A binder for this universal stress protein has to satisfy several kinds of chemistry at once. The site combines loops that expose backbone polar groups, hydrophobic side chains on helices, and scattered charges of both signs. Covering the greasy parts means displacing water from polar neighbours, which then need new partners. Nothing here has been made or tested, so structures and binding effects alike are predictions.

The target sequence: MFKKILVPVDGSSTSWRALETAKDLAVKYDGELIVAHIVQTYSSADLYINSLDQTAVAAENDQLTRIGSSVLDTARTKMEGFTGKVDYLMDVGHASDRIIELSKDKHADAIVIGSRGLSGIAEFFLGSVSSRVAQYAAVPVLIVK

The starting design, a 77-residue minibinder: SRKRRLISNVHAAVEAAIALIDSDDAETLDRIEVILNNAYTTANVLLDDDDDDDDDDEIESLLEKIDTLLNKVEARQ

Modelled complex:
């Protein structure tokens, strides 16, 4: 257990707390981490909602990829000093679906994922991504608040 | 600036979501959720940028709006 942990990150403080928790688990159990960011690109179906043409969609998707690279660069910085194996990857698609499939494809034995919510509200809201991952993943899911 | 342009893009995402949040169409709500999640990631990256603090209050306000809109979209699913 906790020999290979999948950690989805999206740049939020909650995702960084999830990464820190996963790092602590990997240290204790002599495990490795897979740090993943999922880019949810726009399609032609989104053109009518966003009033974007095809050129603008491509440019917007390029920007999303660059933002995702920044998220993973920050993750690398936060993982400085960790001596175990860490893989960083960017994938494209529907976030919850790709997280579940990555856990299978990479043979992760656990997923550590942040819940979404900002301070100032008495209760955290479990976002749709973490909720779907917890419901449908084939491995234990640790949700970090 | 590049930071200013990205902040403008987050504002546009929030405005698009507000315009469509009351839709009865499930596909429209799914699209709004993707737009809002992308804006959320962009805003967090901008806030984490150790740049001029003048924009931080604006970015925090955008994060609060996005969180509220995401809660509303997710509650309707």
């Amino acid at each position: 257990m906790f020999k290979k942990i999948l950690v989805p990150v999206d740049g939020s403080s909650t995702s960084w707390r999830a990464l820190e928790t996963a790092k602590d688990l990997a240290v204790k159990y002599d495990g490795e981490l897979i740090v993943a960011h999922i880019v949810q690109t726009y399609s032609s179906a989104d053109l009518y909602i966003n009033s974007l043409d095809q050129t603008a969609v491509a440019a917007e998707n390029d920007q999303l990829t660059r933002i995702g690279s920044s998220v993973l660069d920050t993750a690398r910085t936060k993982m400085e000093g960790f001596t175990g194996k860490v893989d960083y990857l960017m994938d494209v698609g529907h976030a919850s679906d790709r997280i579940i499939e990555l856990s299978k494809d990479k043979h992760a034995d656990a997923i550590v994922i942040g819940s979404r919510g900002l301070s100032g509200i008495a209760e955290f809201f479990l976002g749709s991504v973490s909720s779907r991952v917890a419901q449908y993943a084939a491995v234990p899911v640790l949700i970090v608040k | 600036s590049r930071k200013r342009r990205l902040i403008s893009n987050v504002h546009a995402a929030v405005e698009a979501a507000i315009a469509l949040i009351d839709s009865d169409d499930a596909e429209t709500l799914d699209r709004i959720e993707v737009i809002l999640n992308n804006a959320y990631t962009t805003a967090n990256v901008l806030l984490d940028d150790d740049d001029d603090d003048d924009d931080d209050d604006e970015i925090e306000s955008l994060l609060e709006k996005i969180d509220t809109l995401l809660n509303k979209v997710e509650a309707r699913q």

The binder's second helix runs across the site, meeting the target's Asp10 to Ser12 loop, Gln40, Tyr42, Ile49 and Ile67. Its third helix sits against the target loop around Arg116, while its first reaches target Ile49 and Gln63. Each step makes a replacement in the working design, meaning the best binder so far, and is compared with it.

Modelling places Thr41Asn far below the working design. Binder Thr41, in the second helix, hydrogen bonds to the backbone of target Asp10. The asparagine variant cannot be placed reliably on the target, so its contacts are unknown. Possibly the longer amide cannot reproduce the geometry of the threonine hydroxyl.

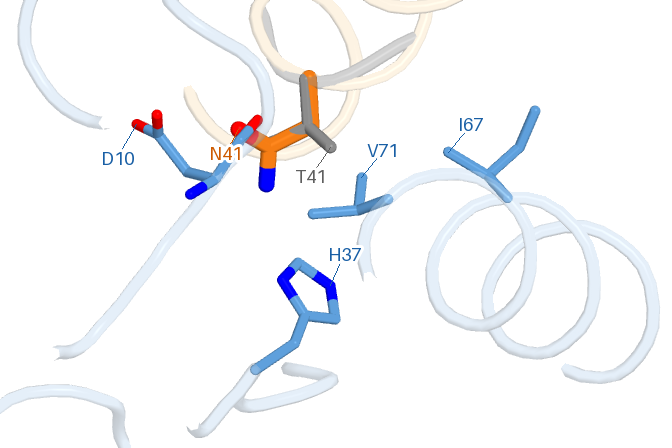
Thr41Asn laid onto the earlier design's pose near target Asp10, His37 and Ile67, with the old side chain gray, the new one orange and target residues blue. These views use one predicted model apiece and draw its polar contacts as dashes; the text follows the consensus of the predictions, so the two can differ.

Versus the working design, Tyr40Asp is predicted to be about as good a binder. This second-helix tyrosine lies against target Ser12 and Arg116. Aspartate gives that up and brings a negative charge near target Asp10. The contacts do not explain why this costs so little, and tyrosine stays.

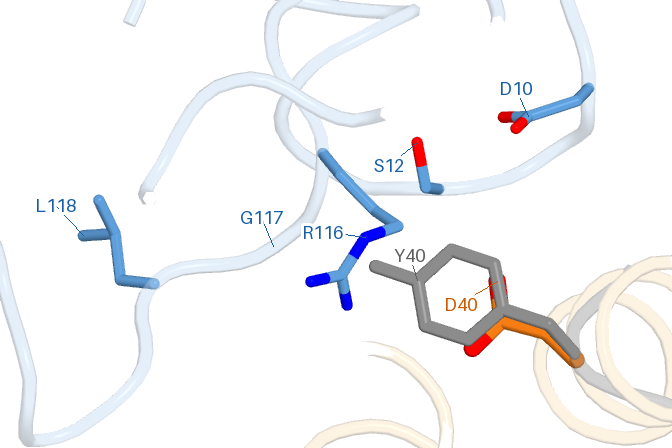
Tyr40Asp beside target Asp10, Ser12 and Arg116.

With Asn38Phe introduced, computed affinity falls sharply. Binder Asn38, midway along the second helix, hydrogen bonds to the target's Gln40 backbone and to its Tyr42, and leans on Tyr42 and Leu64. Phenylalanine keeps only the Leu64 contact. Its ring cannot supply those hydrogen bonds, which probably accounts for the loss.

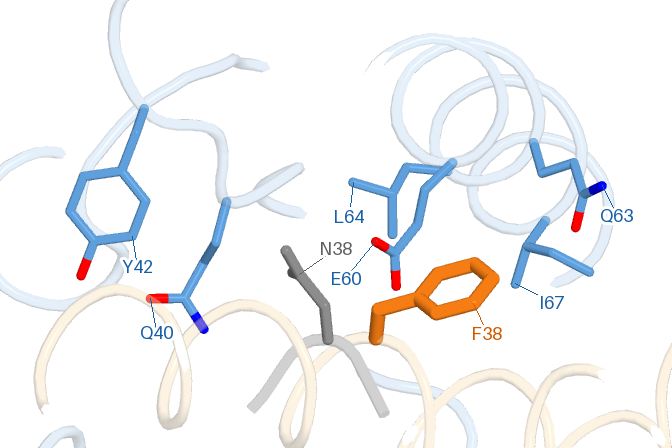
Asn38Phe among target Gln40, Tyr42 and Leu64.

The Leu70Gln replacement is expected to leave affinity about where it is. In the third helix, leucine rests against target Arg116. Glutamine keeps that contact and adds a hydrogen bond to it, while binder Glu33 gains a salt bridge with target Arg132. The new polar interactions may only repay the cost of shedding water. Leucine is retained.

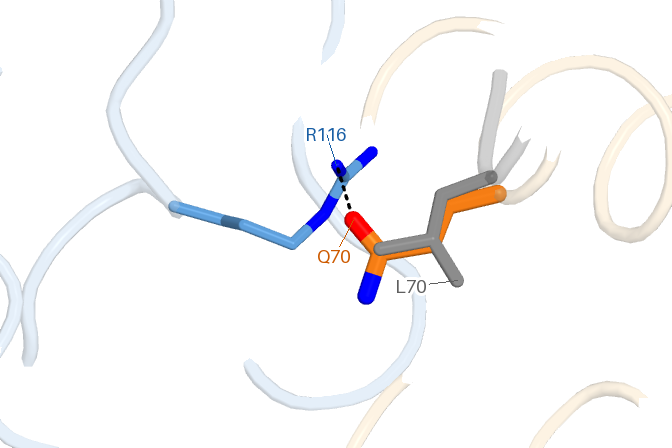
Leu70Gln next to target Arg116.

As far as predicted binding goes, Leu70Trp is severely detrimental. Leucine fits against target Arg116, but the tryptophan variant yields no trustworthy arrangement of the complex. Since glutamine is tolerated, the bulk of the indole is a plausible cause, though there are no contacts to confirm it.

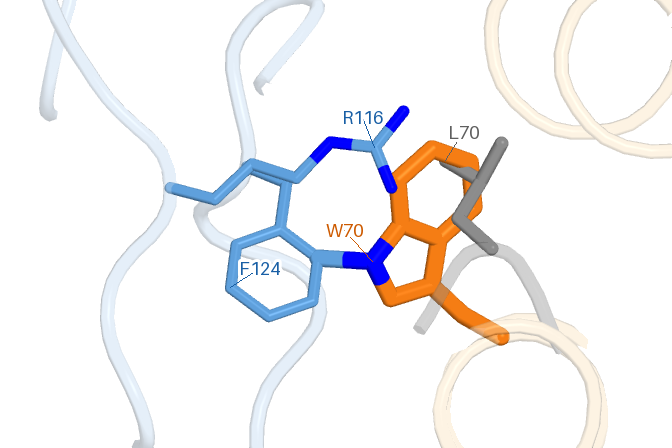
Leu70Trp with target Arg116 and Phe124.

The calculation puts Thr41Leu far below the working design. Leucine touches target Asp10, His37 and Ile67 but loses the hydrogen bond to the Asp10 backbone. Contacts farther away also rearrange, with the binder gaining on target Tyr48 and losing some of its hold on Ile49. Taken with the asparagine result, this suggests that the position needs a small, precisely placed hydroxyl.

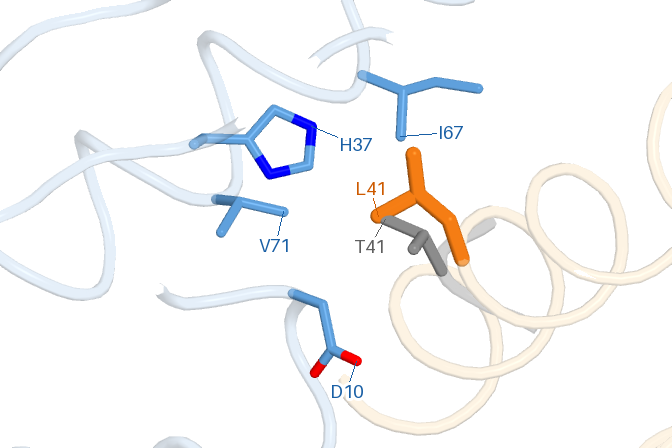
Thr41Leu near target Asp10, His37 and Ile67.

Compared with the working design, Arg31Lys is predicted to be the stronger binder. Arginine, early in the second helix, forms a salt bridge with target Asp46 and lies against Ile49. Lysine preserves these interactions and also nestles against Asp46. The shorter side chain may fit more comfortably, although the contact change is too modest to explain much. Lys31 is carried forward.

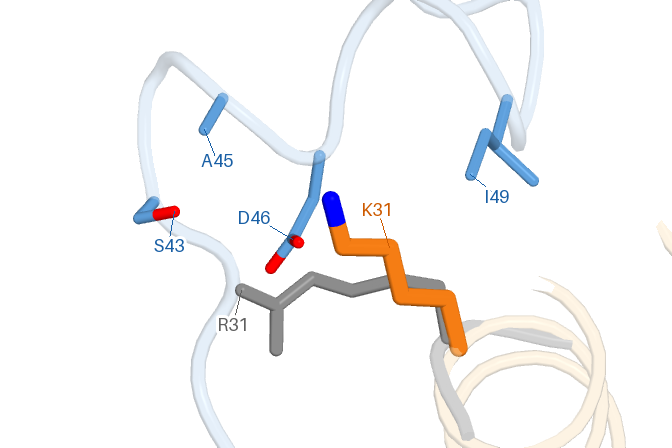
Arg31Lys beside target Asp46 and Ile49.

With Glu74Asp in place, modelled affinity holds roughly steady. The shorter acid in the third helix keeps the salt bridge to target Arg116 and the hydrogen bond to the Ser128 backbone, but no longer reaches Phe125 or Gly127. The polar interactions therefore seem to matter more than that packing. Glutamate stays.

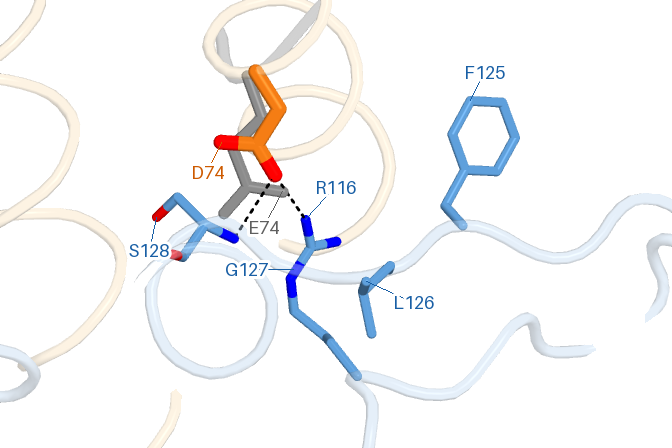
Glu74Asp with target Arg116, Phe125, Gly127 and Ser128.

The Val34Tyr replacement compromises predicted affinity. This second-helix valine only grazes target Gln40 and Tyr42. Tyrosine presses against the target's Gln40, Thr41, Tyr42 and His94 and hydrogen bonds to the backbone of target Thr41, while binder Lys31 loses its packing against target Asp46. Accommodating the ring may cost more than the added contact returns.

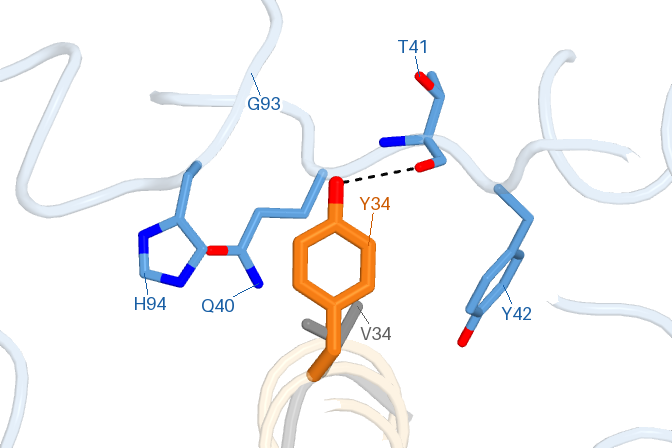
Val34Tyr among target Gln40, Thr41, Tyr42 and His94.

For binding to the target, Leu6Ile is computed to be essentially neutral. Either isomer in the first helix rests on target Gln63, so this contact appears indifferent to where the side chain branches. The working design keeps leucine.

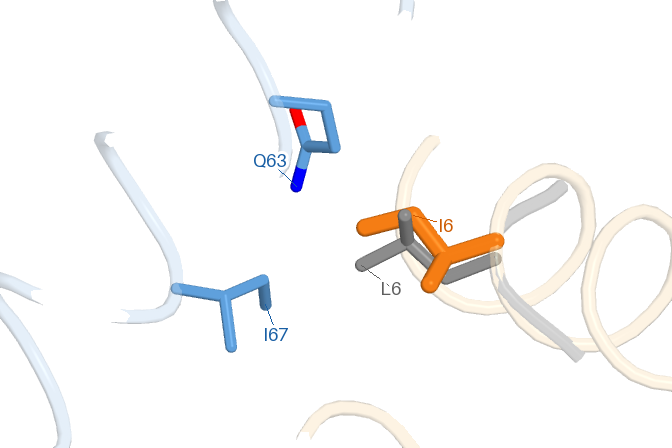
Leu6Ile near target Gln63 and Ile67.

Modelling ranks Val45Trp far below the working design. Valine in the second helix sits against target Ile67 and Ser70. Tryptophan keeps those partners and hydrogen bonds to Ser70, and binder Thr42 now meets Ile67. However, binder Thr41 loses its bond to the target's Asp10 backbone. The large ring probably disturbs that interaction from one helical turn away.

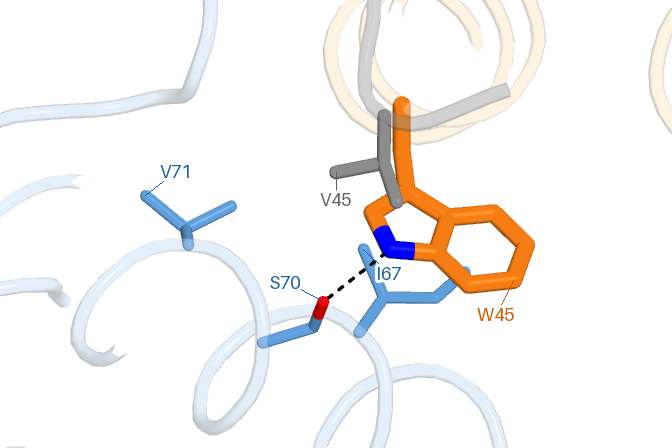
Val45Trp beside target Ile67, Ser70 and Val71.

Versus the working design, Thr42Tyr is expected to be the weaker binder. This second-helix threonine scarcely reaches target Ile67, whereas tyrosine lies along target Gln63, Leu64 and Ile67 and hydrogen bonds to Glu60. These gains do not explain the decline, though crowding against the target helix is one possibility.

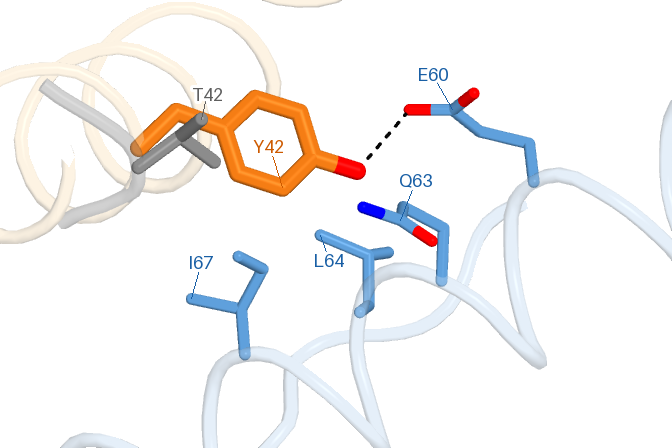
Binder Thr42Tyr with target Glu60, Gln63, Leu64 and Ile67.

With Asn38Pro introduced, predicted affinity drops steeply. Proline touches target Gln40, Tyr42 and Leu64 but makes none of asparagine's hydrogen bonds. The backbone of binder Ile35 picks up a bond to target Tyr42, among other rearrangements, evidently without compensating. Proline also lacks a backbone NH and may distort the helix.

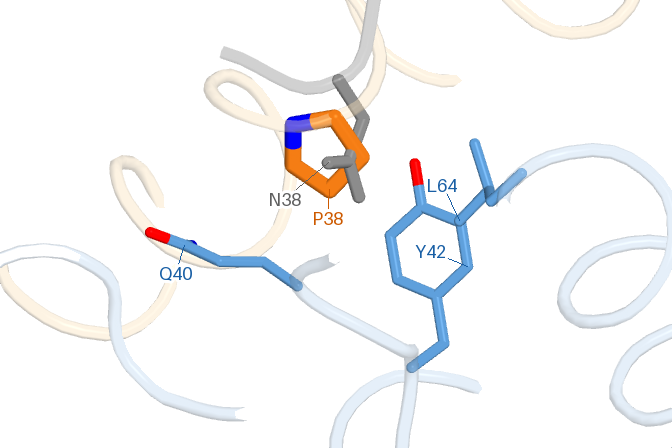
Asn38Pro among target Gln40, Tyr42 and Leu64.

The Lys31Val replacement largely spares computed affinity. Valine loses the salt bridge to target Asp46 yet still sits against Asp46 and Ile49. Since valine roughly matches lysine, and lysine outranks arginine, fit seems more important here than charge. Lysine remains in the working design.

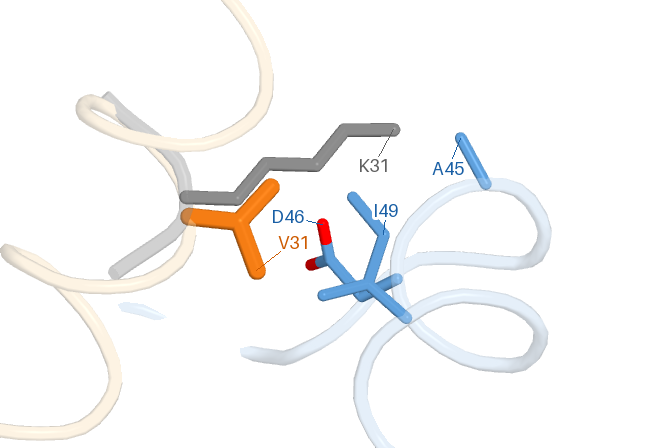
Lys31Val beside target Ala45, Asp46 and Ile49.

As far as modelled binding goes, Asn38Ile is strongly detrimental. Isoleucine contacts the target's Gln40, Thr41, Tyr42 and Leu64, but asparagine's hydrogen bonds vanish, as does the one from binder Thr41 to target Asp10. Phenylalanine, proline and isoleucine differ greatly in shape, so the missing amide is the likeliest common cause.

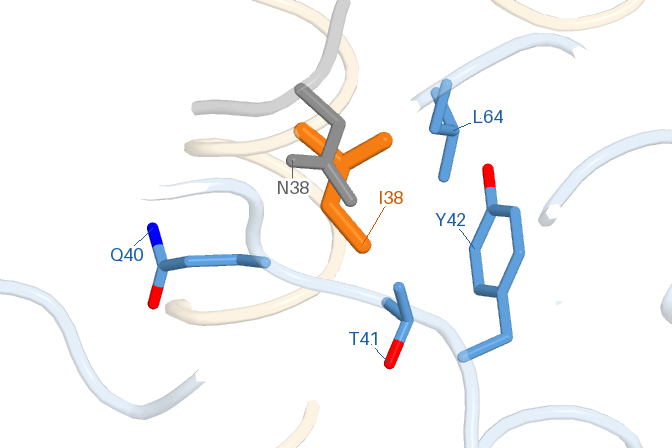
Asn38Ile with target Gln40, Thr41, Tyr42 and Leu64.

The prediction for Leu70Tyr places it below the working design. Tyrosine keeps leucine's contact with target Arg116 and extends to Phe124 and Gly127, but the binder shifts. Its Glu33 gains polar interactions with target Ser128 and Arg132, while its Tyr40 leaves Arg116 and its Glu74 loses packing against Gly127 and Ser128. As with tryptophan, an aromatic ring seems too bulky for the original seating.

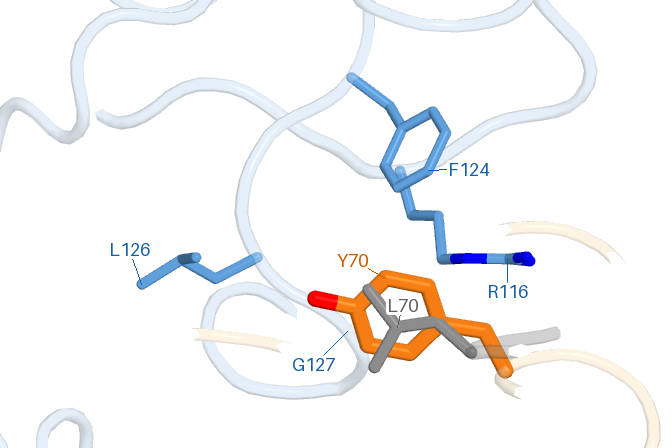
Leu70Tyr near target Arg116, Phe124 and Gly127.

Against the working design, Asn9Lys is predicted to bind more strongly. Asparagine in the first helix only brushes target Glu60, whereas lysine forms a salt bridge with it. Longer reach and a complementary charge probably explain the gain, which comes with no other change in contacts. Lys9 is kept.

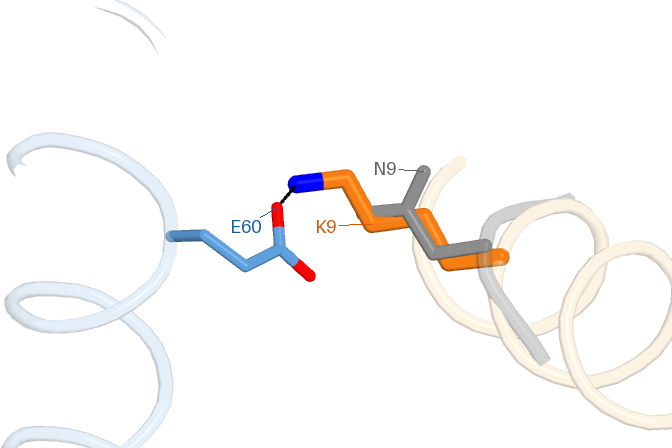
Asn9Lys next to target Glu60.

The best design overall is Asn9Lys+Arg31Lys. It is predicted to bind far better than the starting design, and its interface is modelled with confidence.

Its sequence: SRKRRLISKVHAAVEAAIALIDSDDAETLDKIEVILNNAYTTANVLLDDDDDDDDDDEIESLLEKIDTLLNKVEARQ

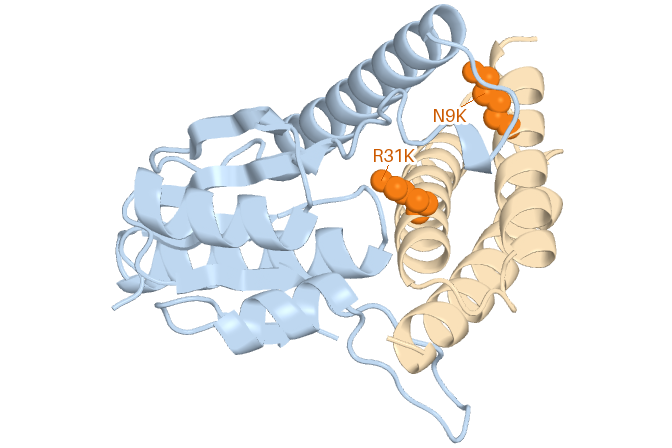
The whole final complex, with the target pale blue, the binder pale orange and the side chains of Asn9Lys+Arg31Lys as orange spheres.

For this target, the predictions favor a second helix held by compact polar side chains: binder Asn38 bonding to the target's Gln40 backbone and Tyr42, and binder Thr41 bonding to the target's Asp10 backbone. They also favor lysine at binder position 9, facing target Glu60, and lysine or valine over arginine at position 31, against target Asp46 and Ile49.

In the third helix, binder Asp67, Leu70, Asn71 and Glu74 gather around target Arg116. Either acid serves at position 74 and either leucine or glutamine at 70, while 67 and 71 are untested. Binder position 6 tolerates isoleucine, and position 40 tolerates aspartate. The predictions argue against trading the hydrogen bonds at binder positions 38 and 41 for hydrophobic contact, and against large aromatic rings at 34, 42, 45 and 70, even where those rings touch more of the target.